Mutational analysis of a nanobody against an archaeal DNA-binding protein

The nanobody covers a largely helical surface of its target, an archaeal DNA-binding protein, where leucine, isoleucine and tyrosine side chains lie beside charged residues from both ends of the chain. All structures and binding changes described here are computational predictions, not experimental observations.

Target sequence: MRDEYVRWIEEALWALDTAKILHREARYNAAAFYAQQAAELAVKALLYYVNEAPWGHSVRILLERYFEGTNMKPVDELLEAARELDRHYIPARYPNAHPDGTPHEAYDESTSRRAIEAAERES

Starting nanobody sequence: QLQLVESGGGLVQAGGSMRLSCAASGTSTLIDMGWHRQAPGKQRELVAKIILSYPLYDDSVKGRFTISRDNTKNTVYLQMNSLKVEDTAVYYCAAIPVGGGGKYYWGQGTQVTVSS

The predicted pose of the binder on its target:
């Protein structure tokens, strides 16, 4: 039986690979969403490792909980990547997060690439 | 077949510094990678590990030891500063690969001796 945190890490890495596949296929909003999902899963794995129940979808908030709970100095680069990814959780999927148009129209190659790079830092 | 090779151990005076390295052979993605130590007559204990990109430290080494990972080489480093006699132990590299069922793989160990 695998430890719980291992299961969440393995799915995080699977989600990151999914984001890269979507990016190669020019599905940029979906790639950005799965980049956020990969980081969310990874930080939830950390919380499981330290025996905390992870709640919510904000990579930044989850990561701040991890630093506080382990009495660690926050790492600015990881928090910056987390803030990038949190911006994609709703707008990558829902048209009402945009003043007009659709999520797939609002997302481009460079935004998707930055999201994947941010998820790689969290992974 | 994952193999872990430690280097960098030896003798150092109290207050000194030492850097350990651990290289993982093969192409496996590693879930975590880090260092445990075993002093004579004691059980092996965690010193530091990186889970993905996130370091974790035992309280006895926080502020003195720094773990880092080279993303391109499957290599982890342990920078040990302000060394104490209590840090004397055999230091083992350990890692869990993706798809390995959550099992640790271990290196052969490297002796660190801190003299007063």
């Amino acid at each position: 039986m695998r430890d719980e945190y291992v299961r969440w890490i393995e799915e995080a890495l699977w989600a990151l690979d999914t984001a890269k596949i979507l990016h190669r296929e020019a599905r940029y909003n979906a790639a950005a969403f799965y980049a956020q999902q990969a980081a969310e899963l990874a930080v939830k794995a950390l919380l499981y490792y330290v025996n905390e129940a992870p709640w919510g979808h904000s990579v930044r908030i989850l990561l701040e909980r991890y630093f506080e709970g382990t009495n660690m100095k926050p790492v600015d680069e990881l928090l910056e990547a987390a803030r990038e990814l949190d911006r994609h959780y709703i707008p990558a999927r829902y048209p009402n997060a945009h003043p007009d148009g659709t999520p797939h129209e609002a997302y481009d190659e460079s935004t998707s690439r930055r999201a994947i790079e941010a998820a790689e830092r969290e992974s | 077949q994952l193999q872990l090779v430690e280097s960098g151990g030896g003798l150092v005076q109290a207050g000194g510094s030492m850097r350990l390295s651990c290289a993982a052979s093969g192409t496996s993605t590693l879930i975590d990678m880090g260092w445990h130590r075993q002093a004579p007559g004691k059980q092996r204990e965690l010193v530091a590990k990186i889970i993905l990109s996130y370091p974790l430290y035992d309280d006895s080494v926080k502020g003195r030891f720094t773990i880092s990972r080279d993303n391109t080489k499957n290599t982890v480093y342990l920078q040990m500063n302000s060394l104490k006699v209590e840090d004397t132990a055999v230091y083992y590299c350990a890692a869990i690969p993706v798809g390995g069922g959550g099992k640790y793989y271990w290196g052969q160990g490297t002796q660190v001796t801190v003299s007063s």

Numbering is sequential along each chain and follows no antibody scheme. In the starting design, which is the first lead, CDR2 residues I51, L52 and Y54 cover a hydrophobic patch that includes target I9, L46 and L78, while binder K49 and L56 lie against target Y49. CDR1 and CDR3 meet the target's first helix.

Design 1. The complex between the target and the K49->Y + I51->L variant is predicted to be far less tight than that of the current lead. In the lead, both CDR2 residues touch target Y49, and I51 also reaches target Y5, I9 and L46. The variant cannot be placed reliably, so its contacts are unknown.

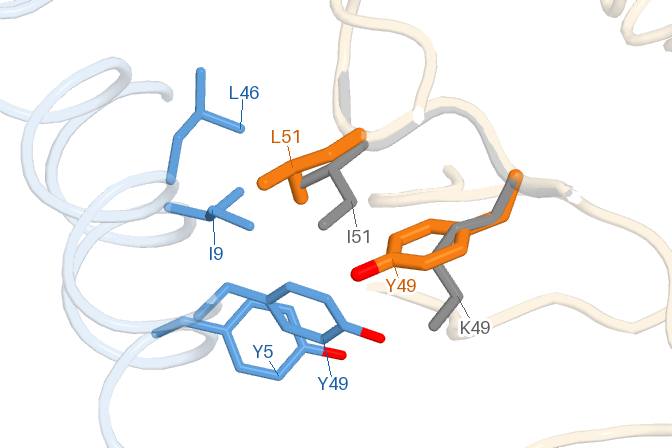
I51->L and K49->Y overlaid on the lead's pose, with old side chains gray, new ones orange and target Y5, I9, L46 and Y49 blue. These views use one predicted model apiece and draw its polar contacts as dashes; the text goes by what most predictions agree on, which may be fewer bonds.

Design 2. The next variant, I31->R + L56->N + G99->K, is expected to bind much more weakly than the current lead. No dependable pose emerges. Polar side chains replace hydrophobic contacts with target I9 and Y49, and lysine may disturb the backbone hydrogen bond from binder G99 to target E10.

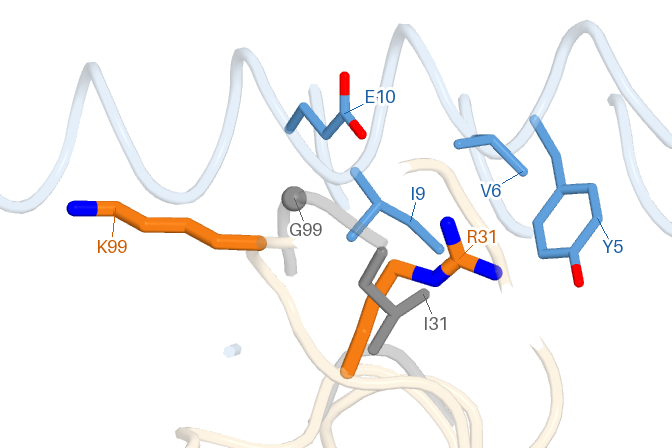
I31->R and G99->K with target Y5, V6, I9 and E10.

Design 3. Binding is modelled for D32->V + K49->F + L52->Y, which hurts it severely. The variant's placement is uncertain. Valine cannot reproduce the hydrogen bond from binder D32 to target Y5, and tyrosine may be too large for the space L52 fills beside target I9, L13 and A42.

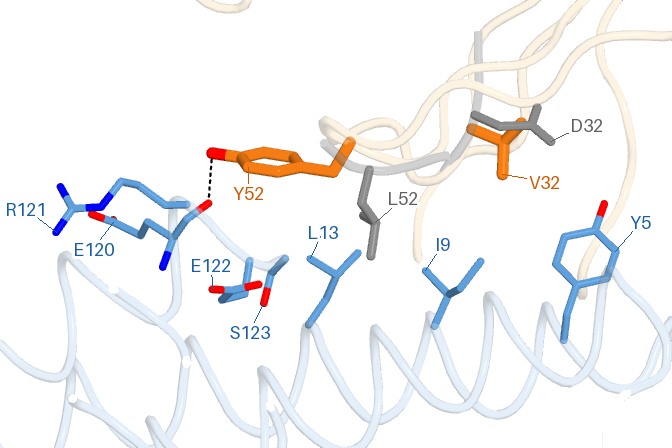
L52->Y and D32->V with target Y5, I9, L13 and E120 through S123.

Design 4. In the computational screen, I31->V + I51->F + S53->R is predicted to weaken binding. Binder V31 keeps target I9 but loses E10, F51 adds target A45, and R53 adds target L78. Nearby, binder Y54 gains target Y66 but loses a hydrogen bond to E122, and binder L52 leaves target A42. The larger side chains may displace their CDR2 neighbours.

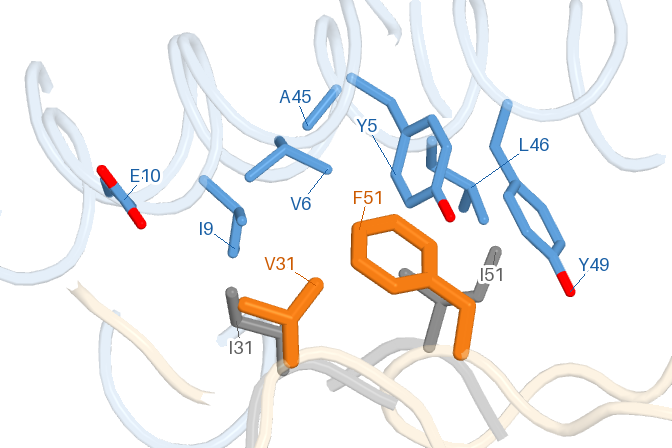
I51->F and I31->V with target I9, E10, A45, L46 and Y49.

Design 5. The I31->L + D32->W + Y54->F variant forms a much weaker predicted complex than the current lead. Binder L31 preserves the old contacts, but W32 only grazes target Y5, where aspartate made a hydrogen bond, and binder I51 also loses Y5. F54 stays among the target's leucines without tyrosine's hydrogen bonds to target E122. Lost polar contacts may explain the decline.

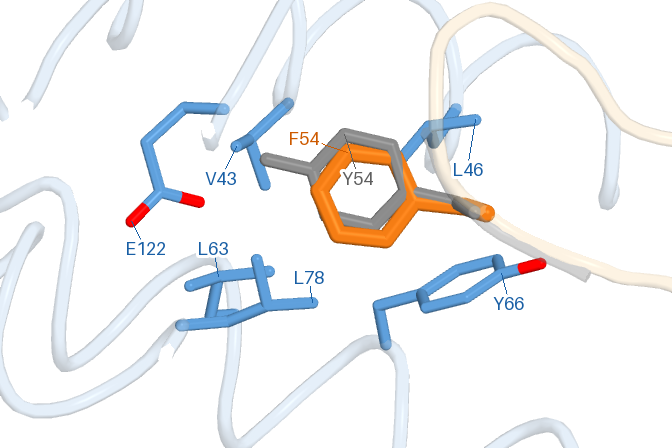
Y54->F with target V43, L46, L63, L78 and E122.

Design 6. With K49->Y + G102->V, the binder is computed to bind far more weakly than the current lead. Binder K49 originally rests on target Y49, while G102 in CDR3 only skims target R2 and V6. Either site may resist added bulk, but there is no trustworthy pose to show this.

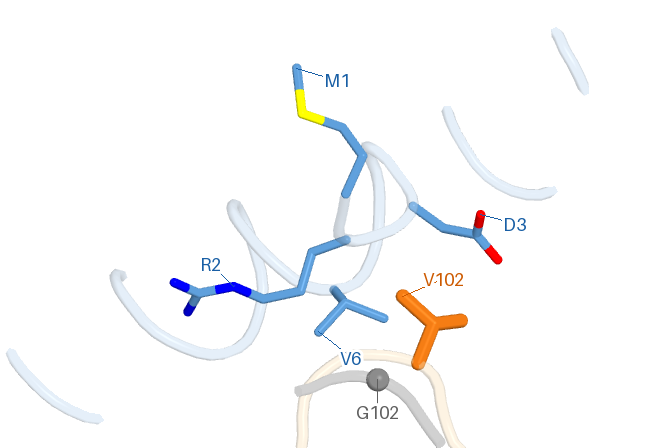
G102->V overlaid on the lead's pose, with target M1, R2, D3 and V6.

Design 7. Evaluation of K49->R + S53->D + Y54->F indicates a large loss of predicted binding. The binding mode is unresolved. Phenylalanine lacks the hydroxyl of binder Y54, which hydrogen bonds to target E122, and aspartate puts negative charge near that glutamate, where binder S53 bonded to the backbone of target R121.

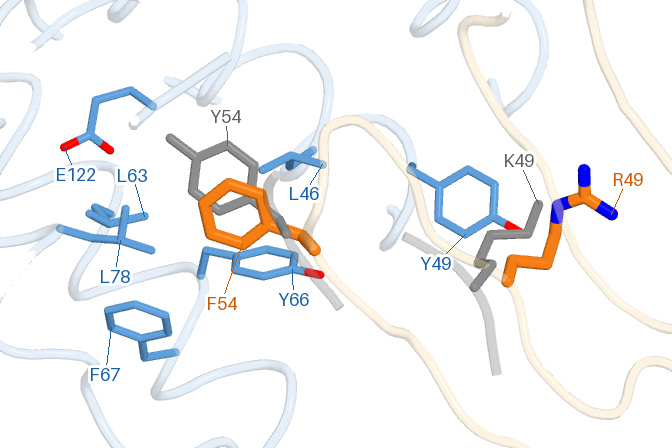
Y54->F and K49->R with target L46, Y49, L63, L78 and E122.

Design 8. The screen predicts that I31->V + Y54->W strengthens binding. Binder V31 exchanges target E10 for V6. W54 retains a hydrogen bond to the backbone of target E122 and extends to Y66 and F67, suggesting that its larger ring covers more hydrophobic surface. In CDR3, I96 and V98 gain target V6 and E10, respectively, while binder S53 now bonds to the backbone of target S123. Both mutations are carried forward.

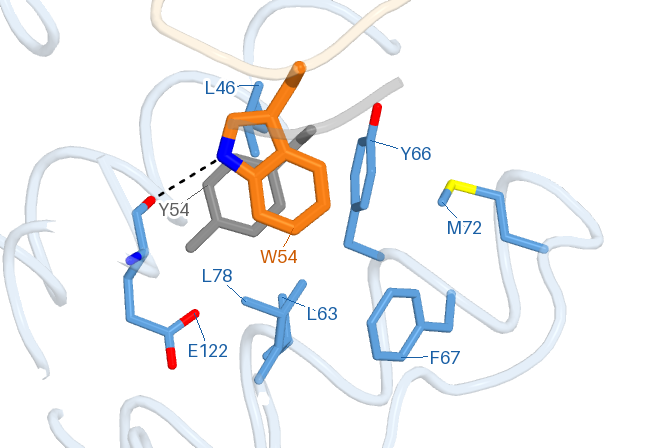
Y54->W with target L46, L63, Y66, F67, L78 and E122.

Design 9. The complex with I51->Y + Y104->W is modelled as far looser than that of the current lead. It has no well-defined arrangement. Binder Y104 lies at the fringe of target Y5, whereas I51 sits among target Y5, I9, L46 and Y49, where a large ring with a polar tip may fit poorly.

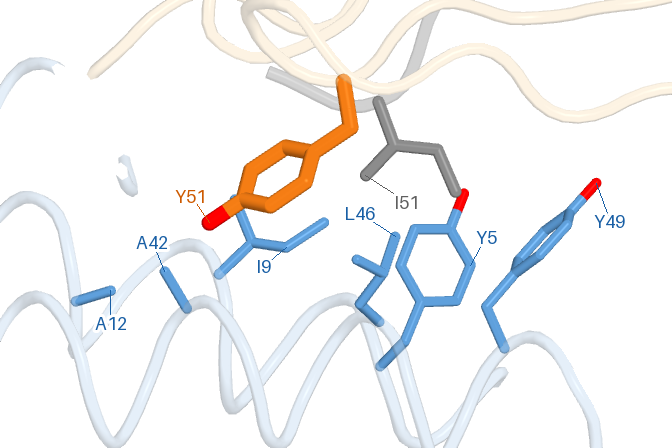
I51->Y with target Y5, I9, L46 and Y49.

Design 10. The variant evaluated is D32->E + L52->S + Y104->R. This binder is predicted to bind more strongly than the current lead. Binder E32 maintains the hydrogen bond to target Y5, and R104 adds one where tyrosine hardly made contact. S52 gives up target L13 but keeps I9 and bonds to the S123 backbone. These polar gains may outweigh the lost packing, including that of binder I51 on target L46. All three mutations enter the lead.

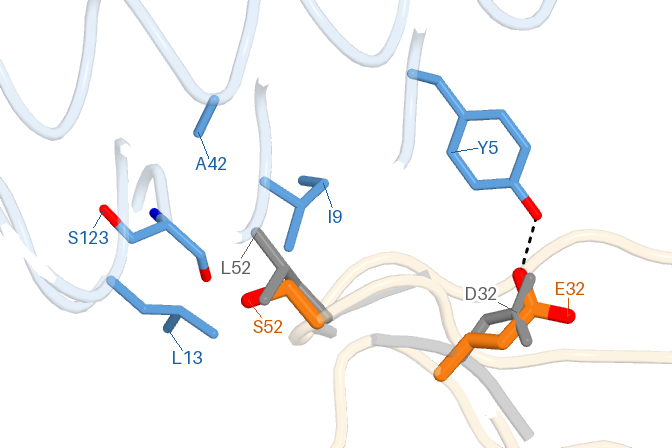
L52->S and D32->E with target Y5, I9, L13 and S123.

Design 11. Binding is computed for I51->V + L56->R + G99->V, which impairs it greatly. No reliable complex is obtained. The mutations shorten or charge hydrophobic side chains that rest on target Y49, and valine may restrict the CDR3 backbone where G99 bonds to target E10.

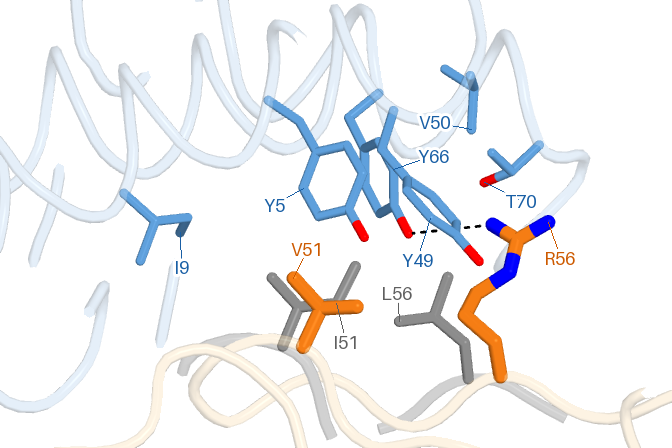
I51->V and L56->R with target Y5, I9, Y49 and Y66.

Design 12. In the screen, K49->R + S53->G + R104->E is predicted to weaken binding. Binder R49 keeps the packing and hydrogen bond that lysine now makes with target Y49 and adds a bond to target Y5. However, E104 loses its bond to target Y5, and G53 loses its bond to the backbone of target S123. The gain apparently does not offset these losses.

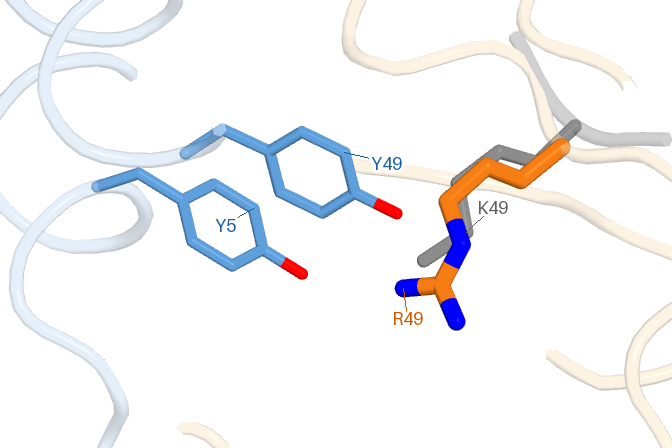
K49->R with target Y5 and Y49.

Design 13. The target is expected to hold the V31->A + I51->R + L56->V variant much less tightly than the current lead. The new contacts cannot be assigned. Smaller side chains probably reduce packing on target V6, I9 and Y49, while arginine brings a charge into the nonpolar site of binder I51.

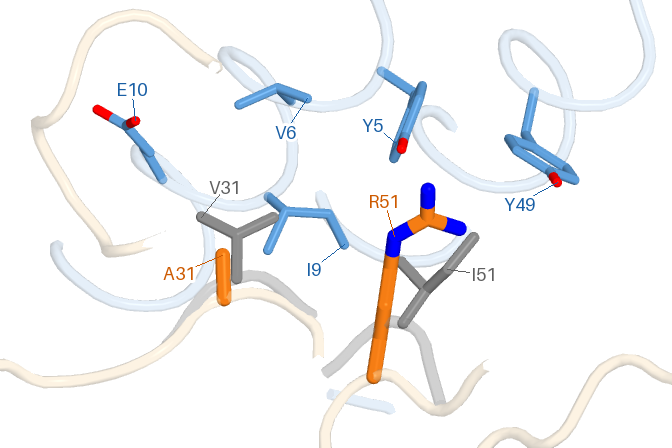
I51->R and V31->A overlaid on the lead's pose, with target Y5, V6, I9, E10 and Y49.

Design 14. A binder carrying V31->P + I96->P is predicted to bind far more weakly than the current lead. Both original residues lie against target V6. Proline constrains the backbone and could reshape CDR1 and CDR3, although the pose is too uncertain to confirm this.

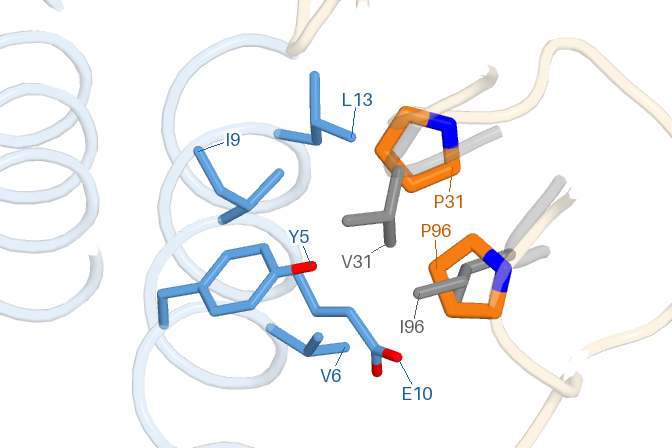
V31->P and I96->P overlaid on the lead's pose, with target V6, I9 and E10.

Design 15. Binding is modelled for I51->L + S52->N + S53->K, which hurts it. Binder L51 keeps the same partners, N52 loses target I9, and K53 bonds to the backbone of target R121 instead of S123. Binder W54, though unchanged, loses target L63 and E122. This suggests a CDR2 shift that costs more than is gained from new contacts, such as a salt bridge from binder R104 to target D3.

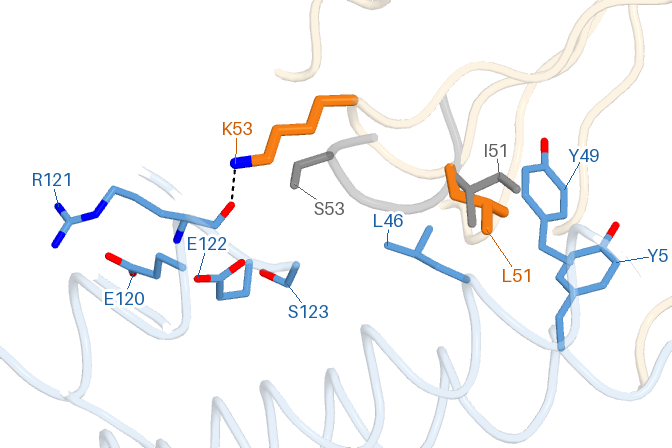
I51->L and S53->K with target Y5, Y49, R121 and S123.

Design 16. The screen predicts that T29->S + G101->A leaves binding about unchanged. Binder residue 29 loses a marginal contact with target L13, and residue 101 still only brushes target R2, consistent with both being peripheral. The current lead is retained.

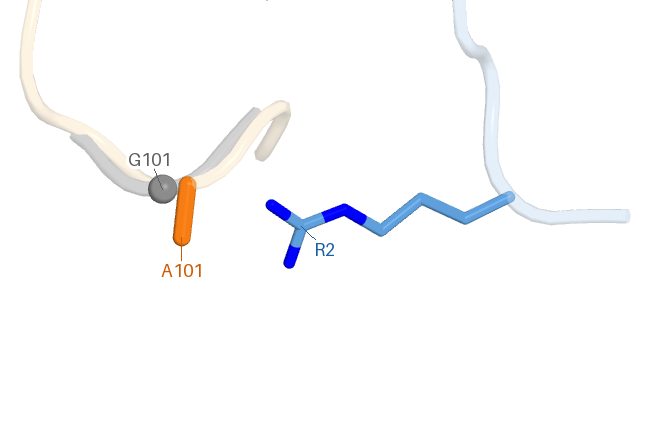
G101->A with target R2.

Design 17. The predicted complex with E32->W + W54->F is much less tight than that of the current lead. Binder W32 still hydrogen bonds to target Y5, and F54 keeps its hydrophobic partners but loses target E122. Binder S52 leaves target I9, while I51 regains target L46. These mixed changes do not readily explain so large a decline.

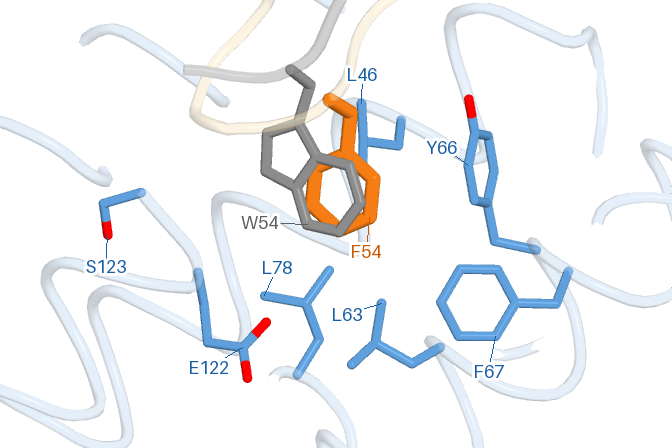
W54->F with target L46, L63, Y66, F67, L78 and E122.

Design 18. The variant evaluated is L30->F + S53->V + W54->F. This binder is expected to bind more strongly than the current lead. Binder V53 trades a hydrogen bond to the target backbone for packing against target E122 and S123, and I51 recovers target L46. F54 touches target L46, L78 and E122 but loses L63, Y66 and the backbone bond, while F30 remains at the edge of target L13. Because design 17 shares W54->F, its decline may stem from W32 or from the absence of F30 and V53. All three mutations are carried forward.

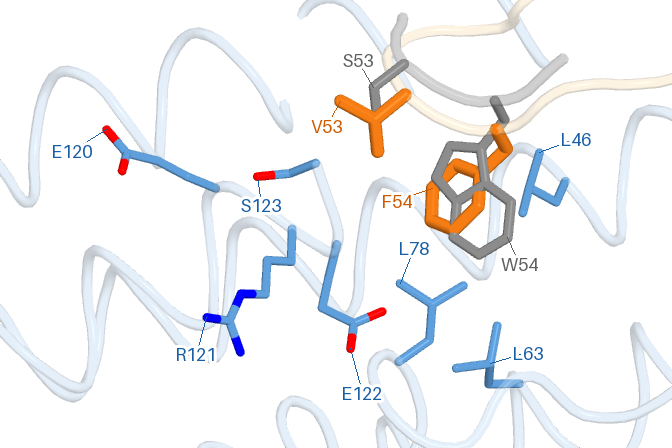
W54->F and S53->V with target L46, L78, E122 and S123.

Design 19. Evaluation of T29->V + E32->Q + G101->D indicates a loss of predicted binding. Binder V29 stays peripheral, Q32 still bonds to target Y5, and D101 gains a salt bridge with target R2. However, binder R104 loses its bond to target Y5, possibly because the charge on E32 helps position it.

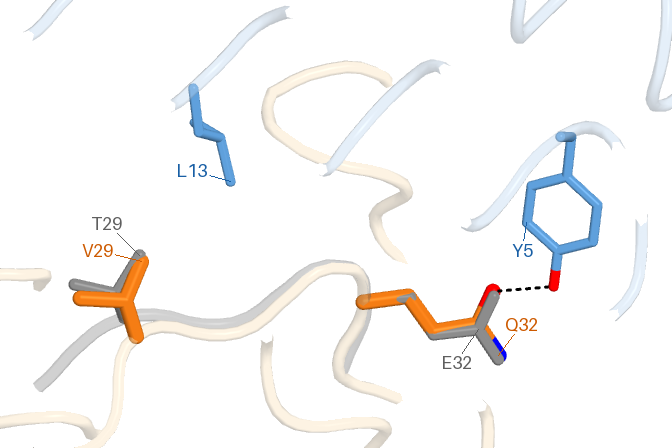
E32->Q and T29->V with target Y5 and L13.

Design 18 is the best overall, with a confidently modelled interface and far stronger predicted binding than the start. It accumulates L30->F + I31->V + D32->E + L52->S + S53->V + Y54->F + Y104->R.

Final nanobody sequence: QLQLVESGGGLVQAGGSMRLSCAASGTSTFVEMGWHRQAPGKQRELVAKIISVFPLYDDSVKGRFTISRDNTKNTVYLQMNSLKVEDTAVYYCAAIPVGGGGKRYWGQGTQVTVSS

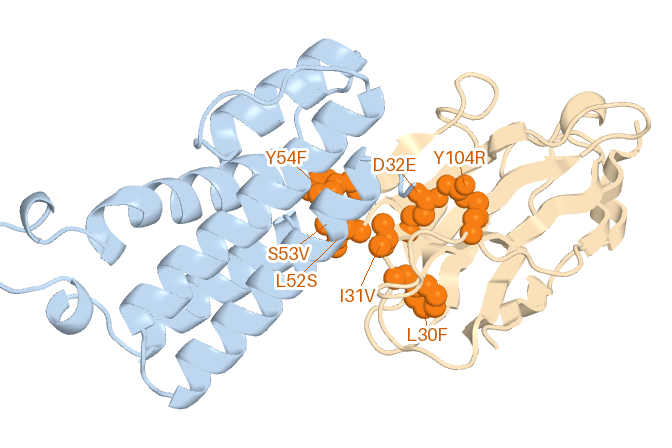
The final complex, with the target pale blue, the binder pale orange and side chains that differ from the start as orange spheres.

Since every design combines mutations, the preferences of single positions are inferences. The predictions favor a hydrophobic centre, with binder I51 among target Y5, I9, L46 and Y49, and an aromatic ring at binder position 54 against target L46 and L78. Tryptophan and phenylalanine both appear there in improved designs, the latter only alongside F30 and V53. Between these anchors, compact S52 and V53 suit the target's C-terminus. Binder V31 and I96 cover target V6, and binder K49 and L56 hold target Y49. At target Y5, the favored arrangement is hydrogen bonding from an acidic residue at binder position 32 together with R104.

The predictions disfavor every tested combination that replaces binder K49, I51, L56 or G99, removes the acid at 32, places a charge at 53, or introduces proline at 31 and 96. An added hydrogen bond or salt bridge does not ensure better predicted binding when established contacts are lost with it.